Client: The target is a bacterial plasmid stabilization protein: MAEYRVFETNQFYKDLTKLAPHRENQIRAKLVKYCYPQIRQEPHFGPNIKRLKGWEPPTWRYRIGDWRFFYEIDEPNKIVSFLTMEHRREAYR
The starting antibody Fv is: VH: EVQLVESGGGLVQPGGSLRLSCAASGFTSDIFYAHWVRQAPGKGLEWVASIQTYYGYTSYADSVKGRFTISADTSKNTAYLQMNSLRAEDTAVYYCARGLENDDGVIIGGMLMAYWGQGTLVTVSS VL: DIQMTQSPSSLSASVGDRVTITCRASQSIDNLLAWYQQKPGKAPKLLIYSASKLHSGVPSRFSGSRSGTDFTLTISSLQPEDFATYYCQQFDSDDIYTFGQGTKVEIK
Where is the site?

Consultant: It spans strands carrying R5 to E8, E72 and I79, and helices carrying N10, Y13, K14, K18, Y36 and R40. H: and L: mark the antibody's heavy and light chains, each numbered sequentially; unprefixed residues are the target's. Every structure, and every gain or loss of binding, is computed rather than measured. Each step modifies the parent, the best design so far.

Client: H:Y33 and H:Y54 flank F7, hydrogen-bonding to N10 and D74 respectively, while L:N31 bonds to T17's backbone. How does H:Y33->E + H:Y54->W + L:N31->T fare?

Consultant: Worse, by prediction, with no reliable pose. Glutamate may be a poor substitute for a ring beside F7, but the swaps cannot be separated.

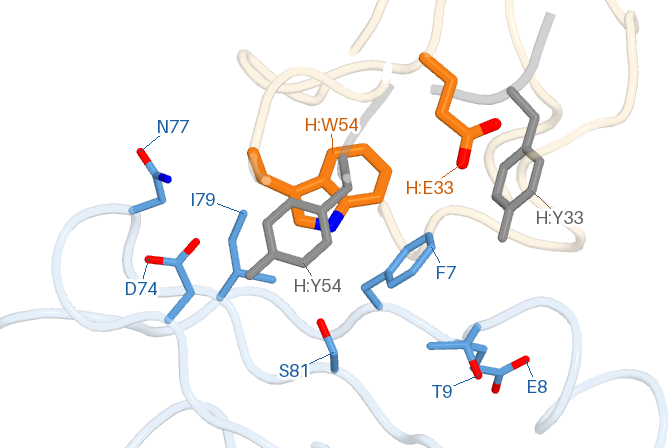
H:Y33->E and H:Y54->W near F7 and D74, with old side chains gray, new ones orange and target residues blue. Dashes in these pictures mark polar contacts in a single prediction; the text follows the consensus of the predictions, so the two can differ.

Client: L:L32 rests against K14 and T17; L:Y97 grazes N10. Could L:L32->T + L:Y97->D tighten the hold?

Consultant: No, a looser hold is predicted, and placement is uncertain. Threonine may cover too little of that helix.

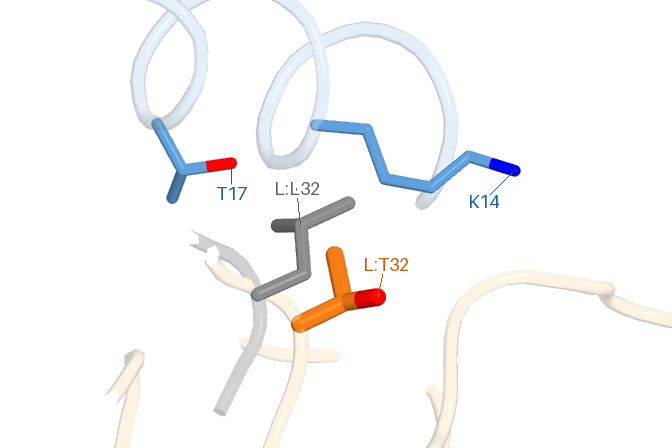
L:L32->T beside K14 and T17.

Client: H:D104 makes a backbone hydrogen bond with R40. Is H:D104->Y + L:L32->D, again replacing that leucine, beneficial?

Consultant: It is computed to be detrimental, leaving no trustworthy pose. Aspartate may sacrifice nonpolar contact with K14's stem.

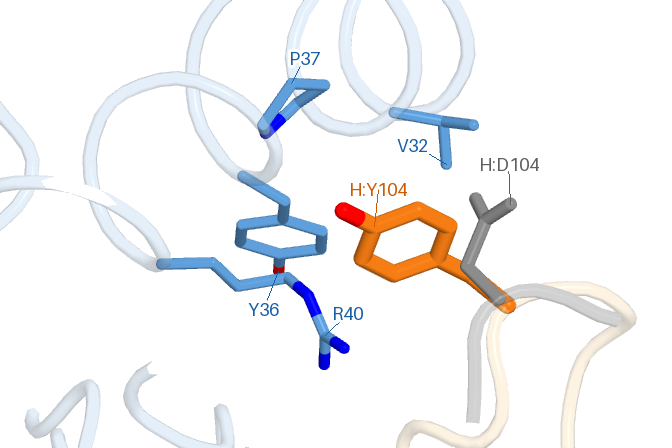
H:D104->Y near Y36 and R40.

Client: H:Y54 also touches I79, and H:N102 skims V32. What's the verdict on H:Y54->W + H:N102->R + L:L32->F?

Consultant: Unfavourable, with weaker predicted binding and no settled pose. Both variants with tryptophan at H:54 lose, so crowding there is possible, though unproven.

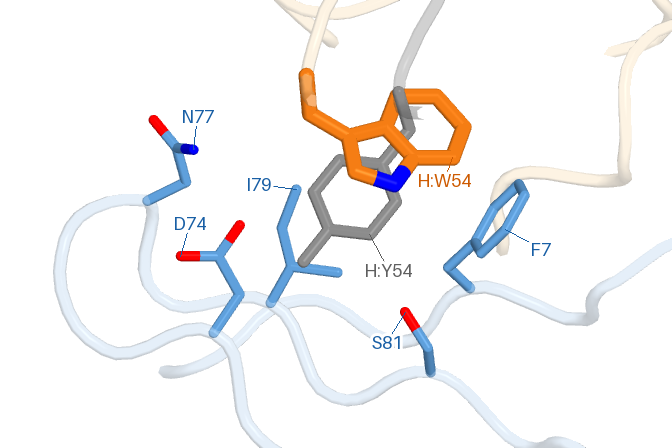
H:Y54->W near F7, D74 and I79.

Client: H:G105 lies lightly against V6. With the tyrosines near F7 and N10 replaced too, does H:Y54->N + H:G105->F + L:Y97->R make a better binder?

Consultant: No, a worse one in the model, which cannot place it reliably. Losing a ring against F7 or stiffening CDR-H3 could each hurt.

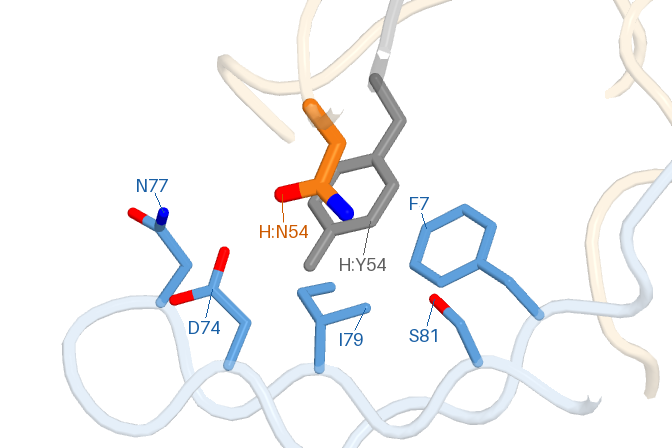
H:Y54->N near F7 and I79.

Client: L:N31 has its bond to T17, while L:Y49 and L:S52 brush Y13 and P21. How does L:N31->Y + L:Y49->F + L:S52->F compare?

Consultant: About equally, by prediction, so the parent stays. L:Y31 leans on T17, L:F52 meets P21 and L:F49 still only brushes Y13. New packing may just offset the lost bond.

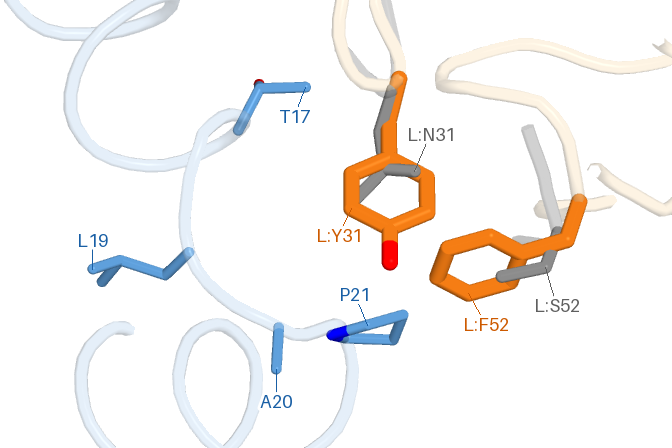
L:N31->Y and L:S52->F near T17 and P21.

Client: L:S50 hydrogen-bonds to Y13, and H:D104 to R40. Could H:D104->W + L:S50->I grip more tightly?

Consultant: No, the predicted grip loosens and the pose is unresolved. Isoleucine cannot supply serine's hydroxyl, which may matter.

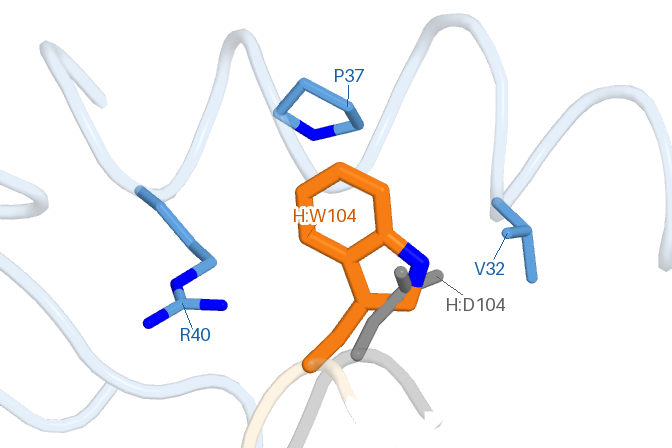
H:D104->W near V32, P37 and R40.

Client: H:Y54 bonds to D74, and L:D92's backbone to K14. Is H:Y54->F + L:D92->G beneficial?

Consultant: Yes, a benefit is predicted, and this becomes the parent. H:F54 keeps F7, D74 and I79 and adds S81, while neighbouring H:Y55 gains a hydrogen bond to E72. L:G92 hardly reaches K14. The ring at H:54 apparently matters more than its hydroxyl, though either swap could drive the gain.

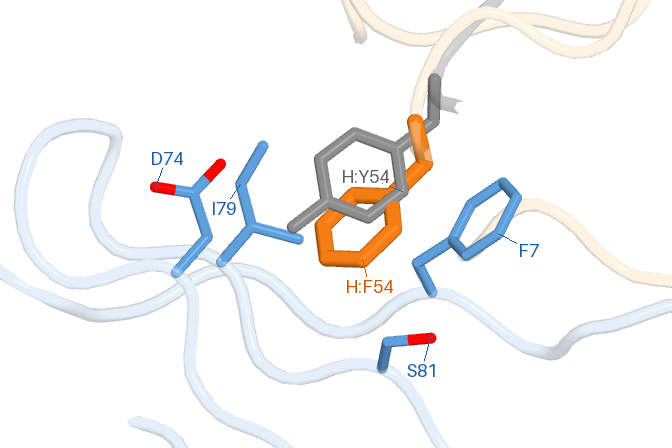
H:Y54->F among F7, D74, I79 and S81.

Client: H:Y55 bonds to E72 and S81, L:S50 bonds to Y13, and L:K53 pairs with E24, close to R28. Your verdict on H:Y55->T + L:S50->H + L:K53->R?

Consultant: Very unfavourable, with much weaker predicted binding and no dependable pose. Threonine probably falls short of E72, and histidine may crowd Y13.

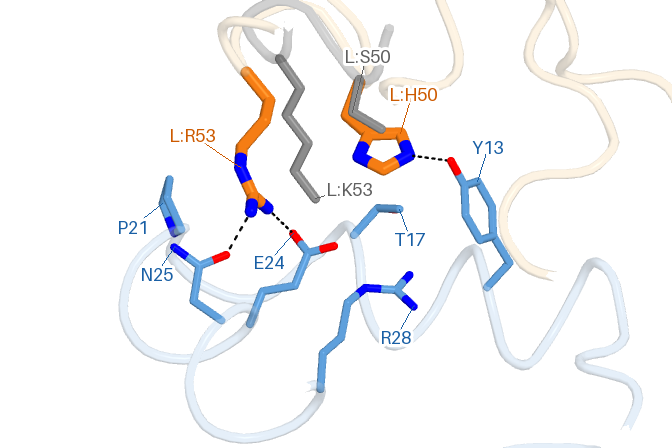
L:S50->H and L:K53->R near Y13, E24 and R28.

Client: H:Y55 also touches L83. H:I107 contacts F7 and bonds backbone to backbone with E8; L:L32 covers Y13, K14 and T17. Does H:Y55->R + H:I107->P + L:L32->W improve the binder?

Consultant: Yes, greatly, in the prediction, making it the new parent. H:R55 forms a salt bridge with E72 and hydrogen bonds with I73 and D74. H:P107 preserves isoleucine's contacts, L:W32 spans K14, T17 and K18, and H:Y33 shifts its bond from N10 to E8's backbone. Arginine suits the acidic patch, proline may steady the loop and tryptophan can shelter lysine stems, but the credit is shared.

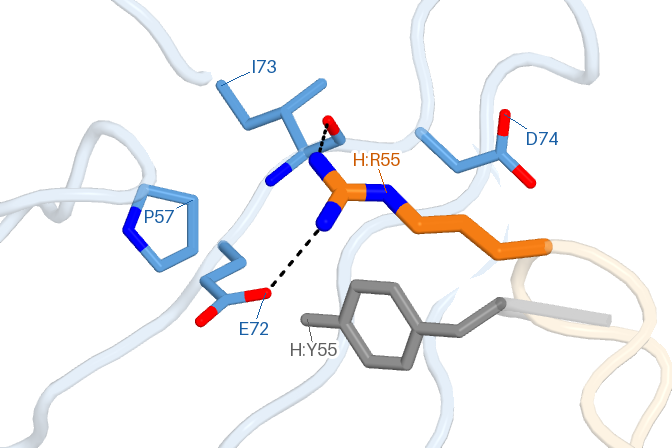
H:Y55->R near E72, I73 and D74, with the old binder overlaid on the new pose.

Client: H:T58 has no lasting contact, and H:N102 skims E8, V32 and Y36. How does H:T58->I + H:N102->L fare?

Consultant: Worse, as modelled. H:I58 stays clear and H:L102 reaches R28, but the bonds from H:Y33 to E8 and H:R55 to I73 disappear. The new contact may pull the binder out of position.

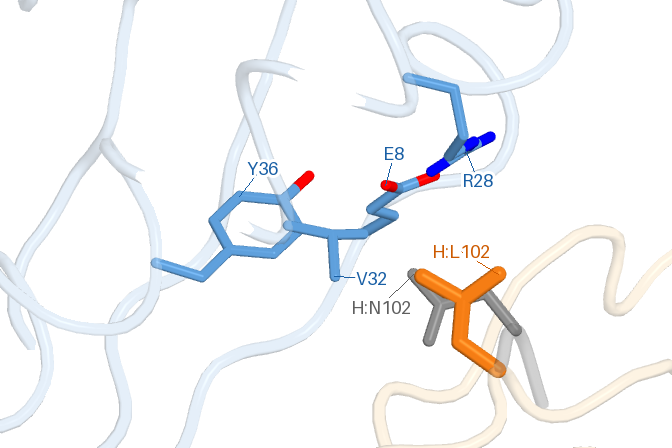
H:N102->L near R28, V32 and Y36.

Client: H:V106 nestles among V6, F7, E8 and Y36, and L:W32 lies along K14 and K18. Could H:V106->Y + L:W32->E strengthen the hold?

Consultant: No, a far looser hold is expected, without a credible pose. Tyrosine may overfill valine's niche, and glutamate gives up tryptophan's broad surface.

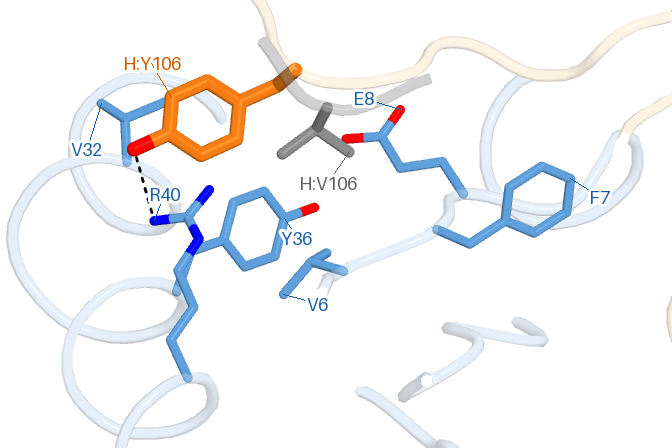
H:V106->Y near V6, F7 and Y36.

Client: H:F54 reaches from F7 to E72 and D74, H:R55 engages E72 to D74, and L:F91 holds K14. Does H:F54->Q + H:R55->K + L:F91->W help?

Consultant: No, it is predicted to be detrimental. H:Q54 retains only F7 and I79, and H:K55 only the salt bridge, while L:W91 behaves like phenylalanine. Charge alone seems not to replace the ring and arginine's hydrogen bonds.

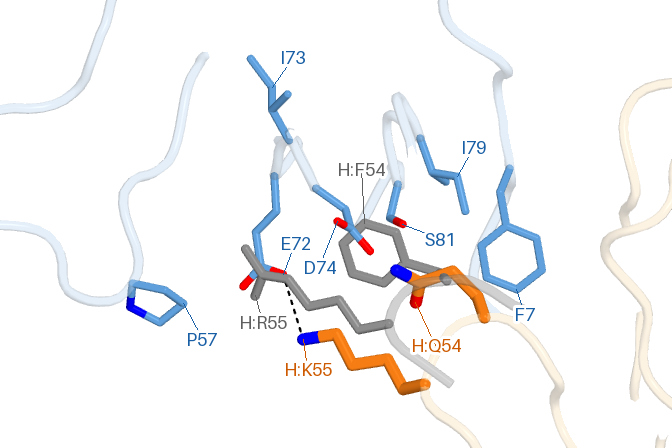
H:F54->Q and H:R55->K near F7, E72 and D74.

Client: H:I31 sits against R5, F7 and I79; H:G109 passes close to E8 and Y13. What's the verdict on H:I31->G + H:G109->E?

Consultant: Much weaker predicted binding, and no convincing pose. Glycine removes a hydrophobic contact, while glutamate may be cramped or repelled by E8.

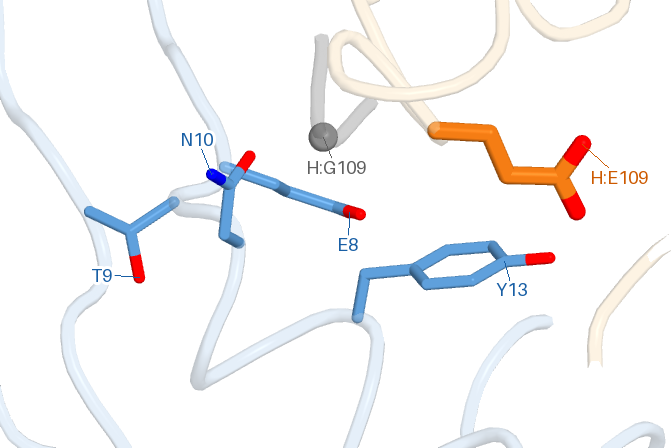
H:G109->E near E8 and Y13, with the variant overlaid on the parent's pose.

Client: H:F32 grazes F7, while H:Y33 and H:P107 both touch F7 and bond to E8's backbone. Does H:F32->Y + H:Y33->H + H:P107->K make a better binder?

Consultant: No, a far worse one by prediction, with its placement unclear. Disturbing the packing and bonds along this strand from both loops is a plausible cause.

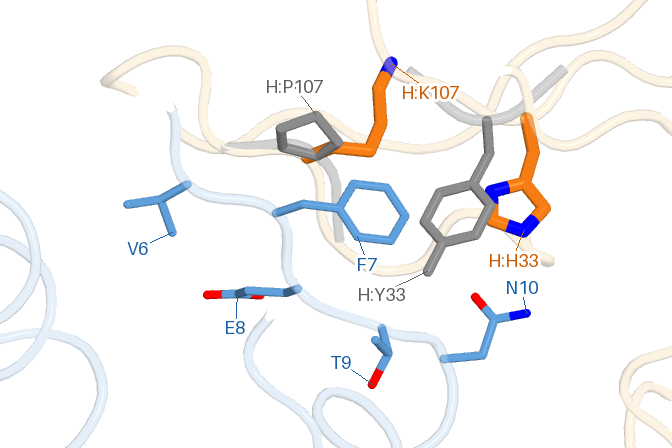
H:Y33->H and H:P107->K near F7 and E8.

Client: H:T53 brushes F7 and I79, H:D104 now touches V32 and pairs with R40, and H:I108 contacts E8 and Y13. How does H:T53->S + H:D104->Y + H:I108->T fare?

Consultant: Better, in the model, and it becomes the parent. H:Y104 trades the salt bridge for packing across V32, Y36, P37 and R40. H:T108 adds a hydrogen bond to E8, while H:S53 loses touch. Both new contacts plausibly help. H:D104->Y lost earlier alongside L:L32->D, so that loss may reflect its companion swap or the different parent.

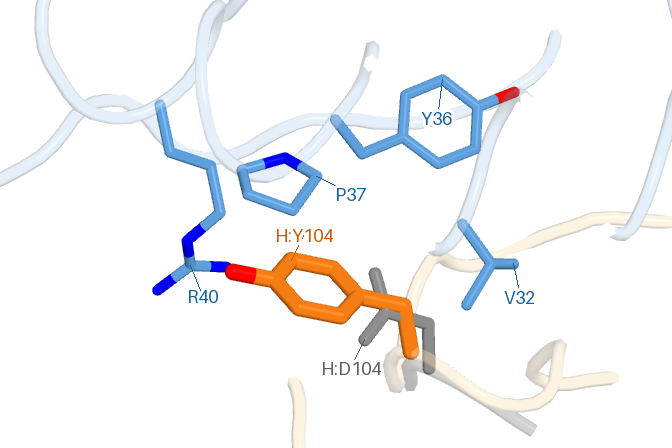
H:D104->Y against V32, Y36, P37 and R40.

Client: H:T108 has that bond to E8, and L:I96 has no stable contact. Could H:T108->I + L:I96->A tighten the hold?

Consultant: No, the computed hold is far looser. H:I108 still meets E8 and Y13 but cannot form the bond, and L:A96 stays clear. New bonds from L:D94 and L:Y97 to N10 apparently don't compensate.

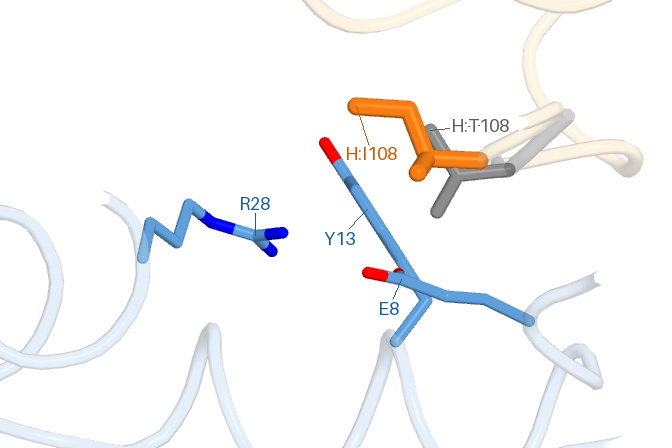
H:T108->I near E8 and Y13.

Client: H:Y33 bonds to E8's backbone, and H:T108 also bonds to E8. Is H:Y33->A + H:T108->I beneficial?

Consultant: No, it is predicted to be strongly detrimental. H:A33 loses contact, and both bonds go. Both reversions to isoleucine lose heavily, which points to threonine's hydroxyl, although neither isolates it.

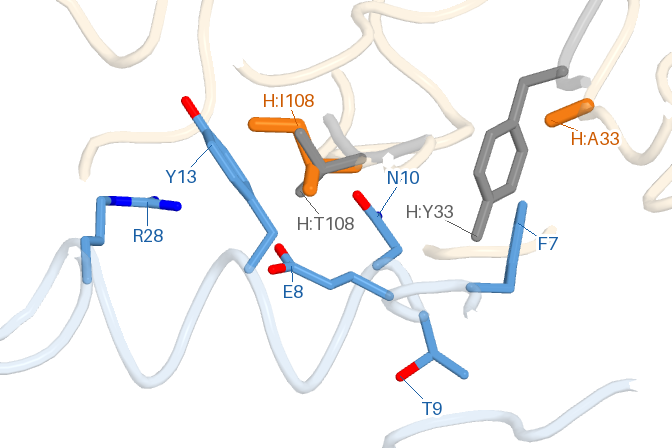
H:Y33->A and H:T108->I near F7, E8 and Y13.

Client: Which design comes out best?

Consultant: The one carrying H:T53->S + H:Y54->F + H:Y55->R + H:D104->Y + H:I107->P + H:I108->T + L:L32->W + L:D92->G. It is predicted to bind far better than the start, with a confidently modelled interface.
Its sequence is: VH: EVQLVESGGGLVQPGGSLRLSCAASGFTSDIFYAHWVRQAPGKGLEWVASIQSFRGYTSYADSVKGRFTISADTSKNTAYLQMNSLRAEDTAVYYCARGLENDYGVPTGGMLMAYWGQGTLVTVSS VL: DIQMTQSPSSLSASVGDRVTITCRASQSIDNWLAWYQQKPGKAPKLLIYSASKLHSGVPSRFSGSRSGTDFTLTISSLQPEDFATYYCQQFGSDDIYTFGQGTKVEIK

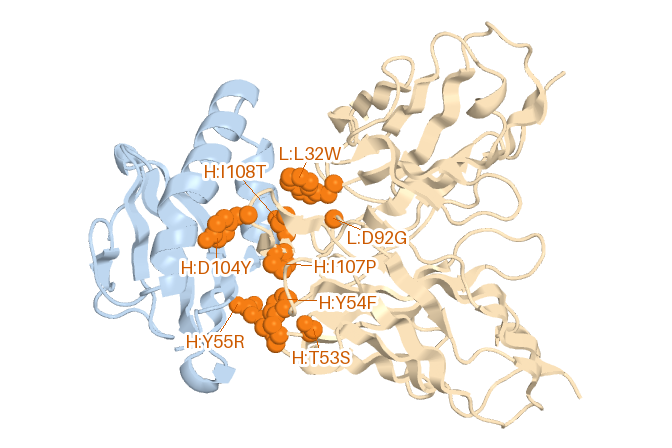
The final complex, with the target pale blue, the binder pale orange and changed side chains as orange spheres.

Client: What does this target want from a binder?

Consultant: The predictions favor surrounding F7 with nonpolar side chains, namely H:I31, H:F54, H:V106 and H:P107, while bonding to E8 through H:Y33, H:T108 and the backbone at H:107. Arginine suits H:55, though in the final model its clear contact is with F7 rather than E72.

On the helices, they favor tyrosine at H:104 against Y36 and R40, tryptophan at L:32 over K14 and K18, and H:M111 and H:L112 against Y13. Salt bridges complete the rim: H:D30 with R5, L:D30 with K18, L:D94 with K14 and L:K53 with E24.

They argue against small or acidic residues at L:32, losing tyrosine at H:33 or threonine at H:108, and adding bulk at H:106 or H:109. Since every step combines swaps, each preference remains an inference.